The target was a DUF302 domain-containing protein from Actinomycetota.

Target sequence: MEAIEKFVDGDIATVEPRVREELVKRGFGVLTEIDVAATLKAKIGVERNPLKILGACNPGFANRALEADPTVALMMPCNVVLSQEGNQVRISAVDPTMMMDSPGMKALADEAVELLRAAVSAV

Starting nanobody, numbered sequentially along the chain: QVQLVESGGSLVQPGGSLRLSCAASGRTSNILLMGWFRQAPGKEREFVAAITWIIGSTNYADSAKGRFTLSRDNTKNTVYLQMNSLKPDDTAVYYCAALVVLRRYDERETDYYWGQGTQVTVSS

Structure prediction before any mutation:
């Protein structure tokens, strides 16, 4: 199975609302966001292509993962990265199965991956 | 491969309640989530609520939060939408939907299967 990644025509301002909508439809709320380009410009004066990180969370999966291994919090939430690359936005998502290697979590992690992949594909 | 049968749509007064149900049959092992969309006259079909199948988390559109509750029969492939505090703006055809993984080798696709729809009308 390939990485969770897709290129979509447009800019981040236009694409991000679609990303949020498709995530919600598939059970992922956005808990955090970081505007990296704006932050770097404000903090150190660096200009770069727009880049935004959304912290996506499926609460059912997150709760079950934390019950199995509280240290997964170090890798939460699942980041969805929007990077401006010319006239396209590259959407990349972390693979939630990388967080858990517990036998009891496999089916839940596999479903979370498929839901996240479906959300990115639908943008 | 997946068939969805809705029931429970009817005419109800503003402020009333209604419970929709949807049963899935056929190749149900490939279901990722089930839920509800709706389409009012002259509008595009919009998301209402869904439940992730193995994880069991529910999620709602903003218009449904606090008024609608999606639940599932743990022993069956059936989901229910309890709709409370209904408003005229909730008038629509409500469609059961299942997001399904269609292929498992080099081509991975997900697509929605749709029921026939059940009419909900909220009117005095």
């Amino acid at each position: 199975m390939e990485a969770i990644e897709k290129f979509v025509d447009g800019d981040i301002a236009t694409v991000e609302p679609r990303v949020r909508e498709e995530l919600v439809k598939r059970g992922f709320g956005v808990l955090t966001e970081i505007d990296v380009a704006a932050t770097l410009k404000a903090k150190i004066g660096v200009e770069r292509n727009p880049l935004k990180i959304l912290g996506a969370c499926n609460p059912g999966f997150a709760n079950r993962a934390l019950e199995a291994d509280p240290t997964v919090a170090l890798m939460m939430p699942c980041n969805v990265v929007l990077s401006q690359e010319g006239n396209q936005v590259r959407i990349s998502a972390v693979d939630p199965t990388m967080m858990m290697d517990s036998p009891g979590m496999k089916a839940l992690a596999d479903e979370a991956v498929e839901l996240l992949r479906a959300a990115v594909s639908a943008v | 491969q997946v068939q969805l049968v809705e029931s429970g749509g009817s005419l109800v007064q503003p402020g009333g309640s209604l419970r929709l149900s949807c049963a899935a049959s056929g190749r149900t092992s490939n279901i990722l989530l089930m839920g509800w969309f709706r389409q009012a006259p002259g509008k595009e079909r919009e998301f209402v609520a869904a439940i992730t199948w193995i994880i069991g988390s529910t999620n709602y559109a903003d218009s449904a939060k606090g008024r609608f509750t999606l639940s599932r029969d743990n022993t069956k492939n059936t989901v229910y939408l309890q709709m409370n505090s209904l408003k005229p703006d909730d008038t629509a055809v409500y469609y059961c939907a299942a997001l399904v993984v269609l292929r498992r080798y080099d081509e991975r696709e997900t697509d929605y299967y749709w029921g026939q729809g059940t009419q909900v009308t909220v009117s005095s």

All structures and binding outcomes described here were predicted from computer models of the interface, and none was measured.

## Design 1: V101K

The V101K variant was predicted to bind more tightly than the starting nanobody. In CDR3, V101 had only grazed E114, on a helix of the target, whereas the longer lysine lay against it. A positive side chain suits an acidic neighbor, which may explain the gain. Elsewhere, binder L33 gained contact with target R26 and binder F47 with target V24, while binder S57 lost its hydrogen bond to target N58. This variant became the working design.

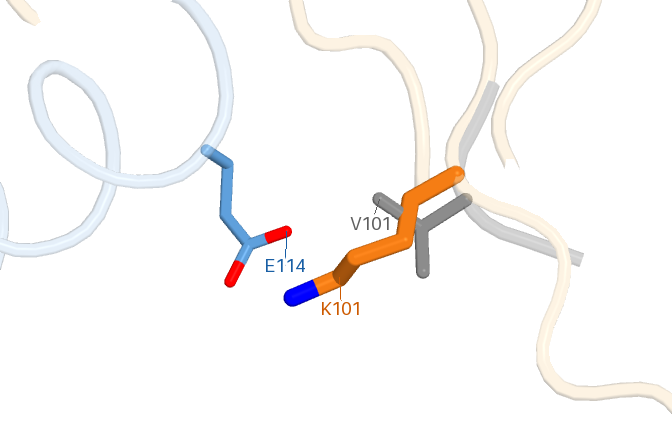
V101K beside target E114, with the old side chain in gray, the new one in orange and target residues in blue. Each close-up shows one of several predicted models, with close polar atoms joined by dashes; the discussion ignores those that don't recur across predictions.

## Design 2: I54M/K101V

Predicted binding after I54M/K101V was weaker than that of the working design. In CDR2, I54 had rested against target A107, L108 and E111, with a backbone hydrogen bond to E111. Methionine kept everything except the contact with L108, perhaps because its unbranched chain filled the site differently. The restored valine at 101 still touched target E114 but offered no complementary charge. Either change could have contributed, and neither was kept.

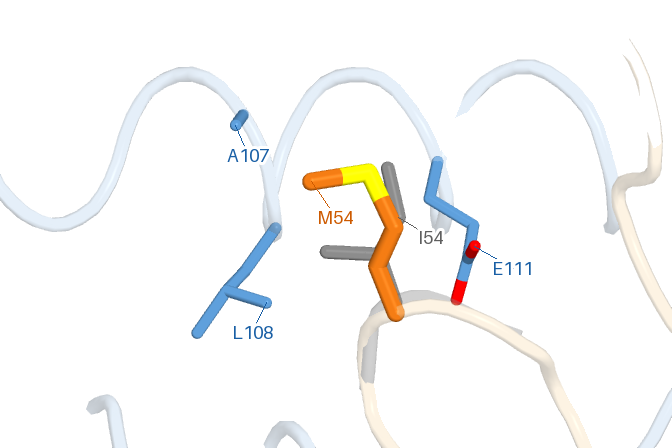
I54M with target A107, L108 and E111.

## Design 3: L33D/N59I

Relative to the working design, L33D/N59I made the nanobody a far poorer binder in the prediction. The variant could not be placed reliably on the target, so only the old contacts offered clues. L33, in CDR1, had lain against target R26 and L115, and aspartate would put a charge beside that leucine. N59, in CDR2, had made a hydrogen bond to the backbone of target V24 and touched G27, and an isoleucine side chain cannot form such a bond. The pair was discarded.

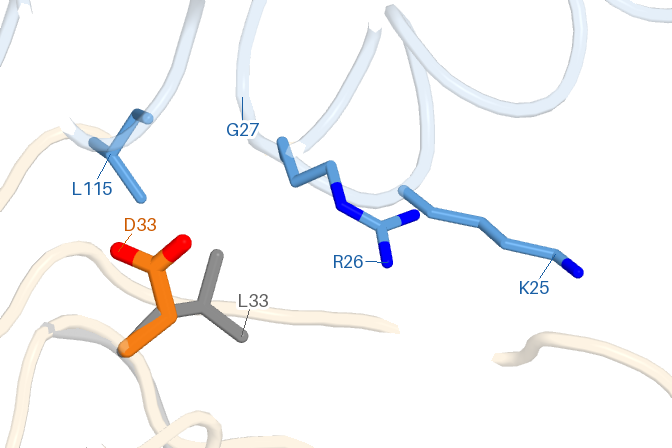
L33D, laid onto the earlier design's pose, with target K25, R26, G27 and L115.

## Design 4: T52Q/W53R

Given T52Q/W53R, the variant was expected to surpass the working design in binding. In CDR2, T52 had simply touched target L115. Glutamine preserved that contact and reached target N58 with a hydrogen bond, an interaction that two amide side chains are well suited to make. At position 53, the backbone hydrogen bond to target E111 disappeared and arginine only brushed that residue. Binder I55 also lost contact with target N58. The new hydrogen bond was a plausible source of the gain, although the substitutions were not separated. Both entered the working design.

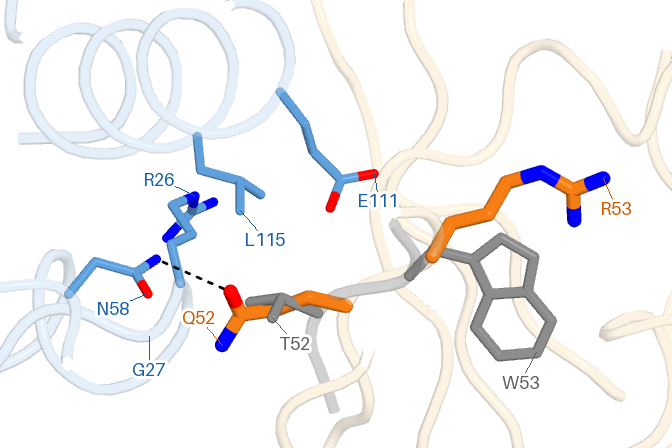
T52Q and W53R with target R26, G27, N58, E111 and L115.

## Design 5: N59T/Y112L

The next pair, N59T/Y112L, tended to worsen predicted binding. Threonine at 59 touched target V24 but lacked the asparagine's hydrogen bond to its backbone and the contact with G27. In CDR3, Y112 had skimmed target K25 and R26, while leucine made no lasting contact. Binder R53 gained a backbone hydrogen bond to target E111, but binder L32 lost touch with target L115, and framework F37 with target K25. Both new side chains may have been too short for their sites, and the working design stayed as it was.

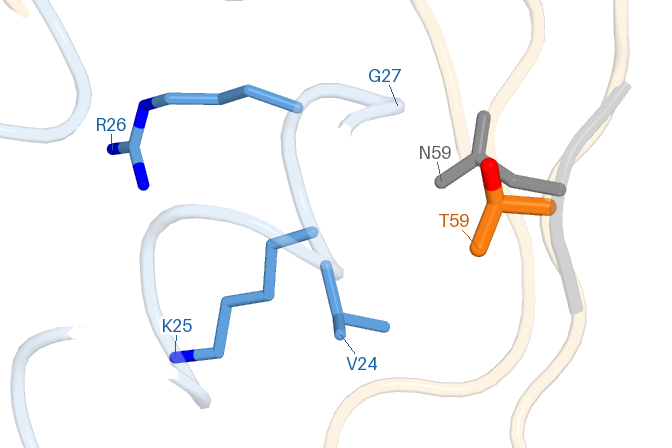
N59T with target V24, K25, R26 and G27.

## Design 6: N59D

With N59D alone, predicted affinity fell far below that of the working design, and no dependable bound arrangement emerged. Aspartate is nearly the same shape as asparagine, but it is negatively charged and has no side-chain hydrogen bond donor. If binder N59 donated its bond to the backbone carbonyl of target V24, aspartate would have left two acceptors facing each other. That would also fit the missing bond with threonine, whose donor has less reach. Asparagine was retained.

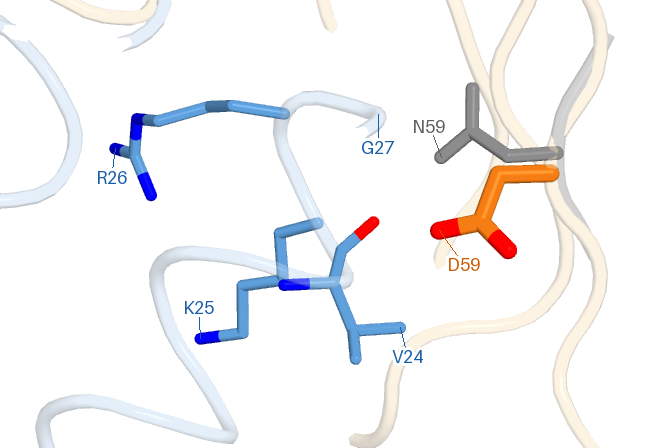
N59D, laid onto the earlier design's pose, with target V24, K25, R26 and G27.

## Design 7: Q52L

Set against the working design, the Q52L variant was predicted to bind far more weakly. Its position on the target was uncertain. Leucine might have suited target L115, but it could not replace the glutamine's hydrogen bond to target N58. The starting threonine had also lacked that bond and had still docked, so the bulkier fork of leucine may have been an additional problem. Q52 stayed.

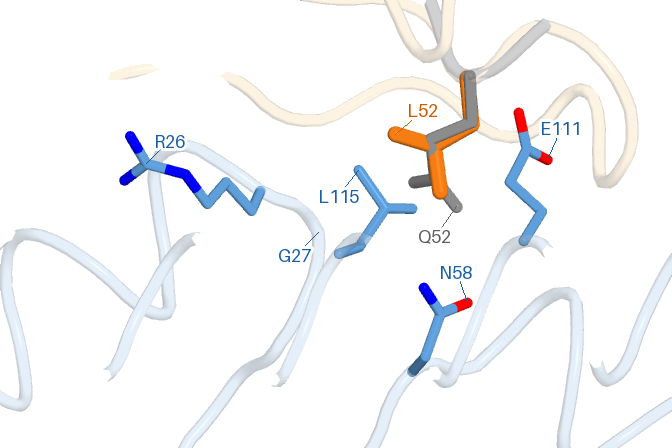
Q52L with target R26, G27, N58, E111 and L115.

## Design 8: L33Y/N59Y

Binding after L33Y/N59Y was computed to be much weaker, with no trustworthy model of the complex. In the working design, binder L33 lightly touched target K25, R26 and L115, while binder N59 sat close against the target backbone at V24 and G27. Large rings may have crowded either site, and tyrosine at 59 was unlikely to reproduce the asparagine's hydrogen bond. Their effects could not be told apart, and both were dropped.

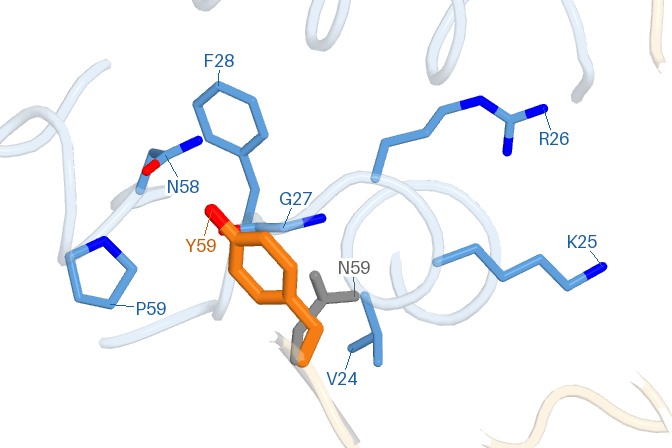
N59Y, laid onto the earlier design's pose, with target V24 through F28, N58 and P59.

## Design 9: L32Q/Y112Q

Compared with the working design, L32Q/Y112Q gave a much poorer predicted binder. No convincing binding mode was found. L32, in CDR1, had nestled against target E114 and L115, and a polar amide would be a less natural partner for that leucine. Glutamine at 112 removed the ring that had grazed target K25 and R26. Loss of nonpolar surface at one or both sites was a possible cause, and neither substitution was carried forward.

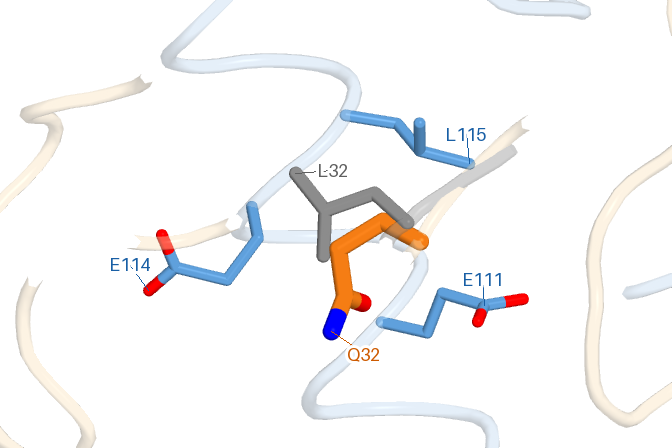
L32Q, laid onto the earlier design's pose, with target E111, E114 and L115.

## Design 10: Q52T/I54M

Given Q52T/I54M, the variant was expected to fall far short of the working design. Its placement was unreliable, although each residue had appeared in an earlier design that docked. Those designs suggested a double cost: threonine at 52 had made no hydrogen bond to target N58, and methionine at 54 had missed target L108. Weakening both CDR2 contacts together may have been more than the loop could tolerate. Q52 and I54 were kept.

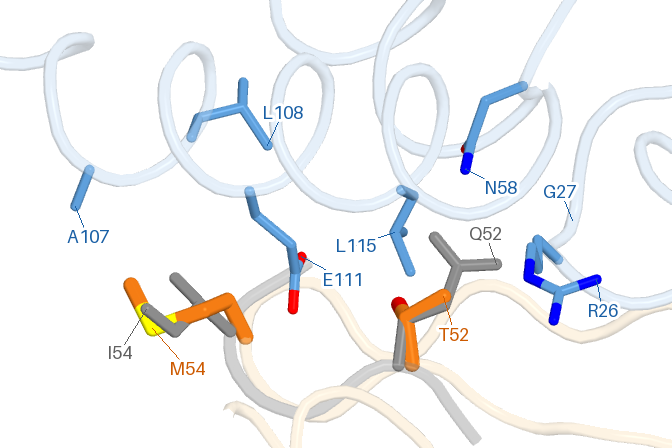
Q52T and I54M with target R26, G27, N58, A107, L108, E111 and L115.

## Design 11: L32V

The single substitution L32V tended to weaken binding in the model. Where leucine had fitted against target E114 and L115, the shorter valine only brushed them and E111. Changes also appeared in CDR3: binder R108 lost its salt bridge to target E2 and its contact with R117, and binder T110 left target A118. Binder L99 picked up A118 and binder R53 gained a backbone hydrogen bond to target E111, apparently without making up the difference. Position 32 seemed to need reach as well as hydrophobicity, and leucine remained.

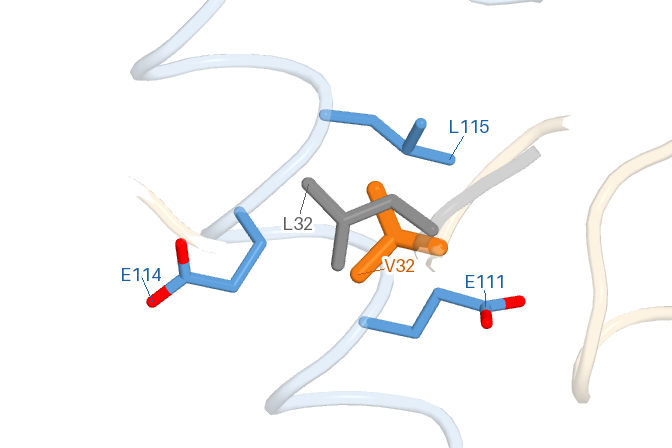
L32V with target E111, E114 and L115.

## Design 12: Q52R

For variant Q52R, predicted affinity decreased sharply relative to the working design, and the bound geometry was left unresolved. Arginine can donate hydrogen bonds, but it is longer than glutamine and charged, and it may not have fitted between target N58 and L115. Taken with threonine and leucine, it suggested that this position called for a neutral, polar side chain of intermediate length. The substitution was not adopted.

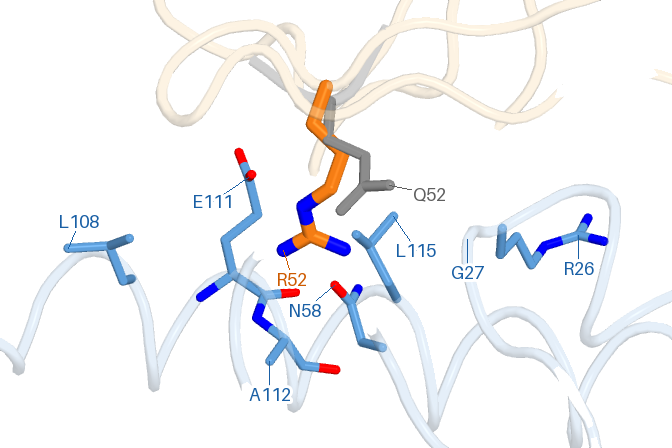
Q52R, laid onto the earlier design's pose, with target R26, G27, N58, L108, E111, A112 and L115.

## Design 13: R53Q

The R53Q variant and the working design were predicted to bind about equally well. Arginine and glutamine each made only glancing contact with target E111, so a positive charge here apparently added little despite the nearby acid. This hinted that Q52 had mattered more in design 4, although a benefit from removing the tryptophan could not be excluded. The working design kept R53.

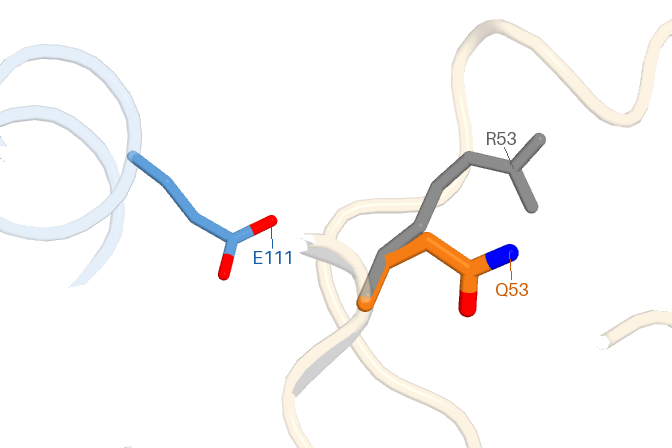
R53Q beside target E111.

## Design 14: S57G/Y112W

Modelled binding after S57G/Y112W was stronger than that of the working design. In CDR2, S57 had been only just in reach of target G60, so little was given up when glycine made no steady contact. At 112, the tyrosine's light touch on target K25 and R26 gave way to firmer contact between tryptophan and R26. A broad indole ring suits the flat, charged end and aliphatic stem of an arginine. That could explain the gain, though glycine might also have eased the shape of CDR2. Both substitutions joined the working design.

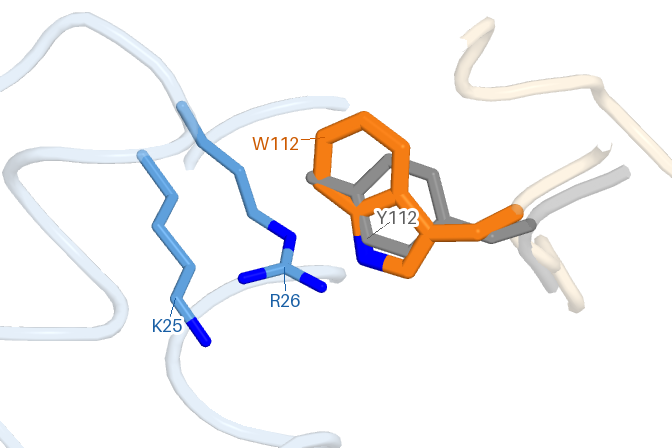
Y112W with target K25 and R26.

## Design 15: L33W/I54V

Relative to the updated working design, L33W/I54V made the nanobody a far poorer predicted binder, with no credible docked structure. Binder L33 had lain against target R26, and tryptophan may have been too large there. Valine at 54 shortened the side chain that had spanned target A107, L108 and E111. Crowding, lost contact or both could have been responsible, and the pair was set aside.

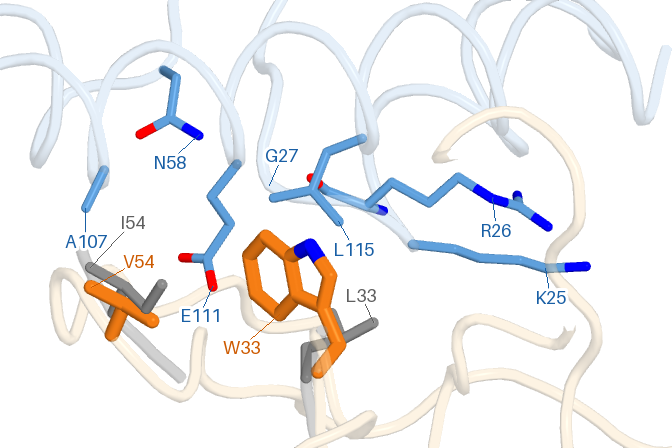
L33W and I54V, laid onto the earlier design's pose, with target K25, R26, G27, N58, A107, E111 and L115.

## The final design and the target's preferences

Design 14 was the best overall, carrying T52Q/W53R/S57G/V101K/Y112W. It was predicted to bind far better than the starting nanobody, and its interface was modelled with confidence.

Final sequence: QVQLVESGGSLVQPGGSLRLSCAASGRTSNILLMGWFRQAPGKEREFVAAIQRIIGGTNYADSAKGRFTLSRDNTKNTVYLQMNSLKPDDTAVYYCAALVKLRRYDERETDWYWGQGTQVTVSS

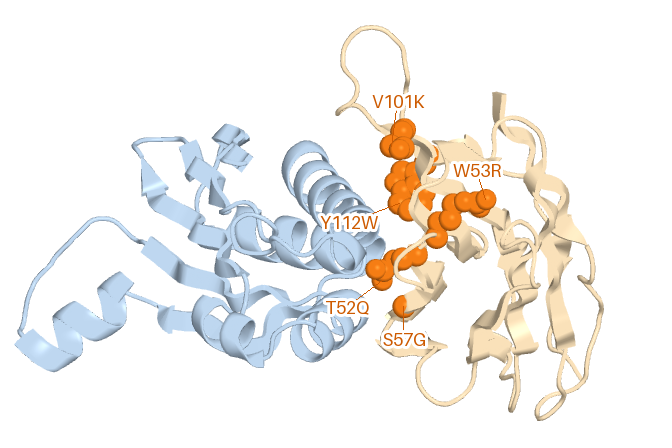
The final complex, with the target in pale blue, the binder in pale orange and the side chains that differ from the start as orange spheres.

Along the target helix from A107 to A118, the predictions favored well-fitted aliphatic side chains: binder L32 against E114 and L115, and binder I54 against A107, L108 and E111. The unchanged binder I55 covered target G60, F61, L108, E111 and A112, and both isoleucines made backbone hydrogen bonds to E111. Positive residues met the target's acids, with binder K101 forming a salt bridge to E114 and binder R108 to E2, though R108 also lay near the like charge of target R117.

At the target's loops, the predictions favored neutral amides, with binder Q52 bonding to N58 and binder N59 to the backbone of V24, next to the G27 loop. The target stretch from V24 to R26 accepted aromatic and aliphatic partners: binder F37 and F47 at K25, and L33, L99 and W112 at R26. Binder positions 53 and 57 made little direct contact.

The clearest changes to avoid were aspartate at binder position 59, leucine or arginine at 52, and shortening L32 to valine. Every design that replaced L33 or I54, or removed the ring at 112, was also predicted to bind worse, but those substitutions always came in pairs, so their individual costs remained uncertain.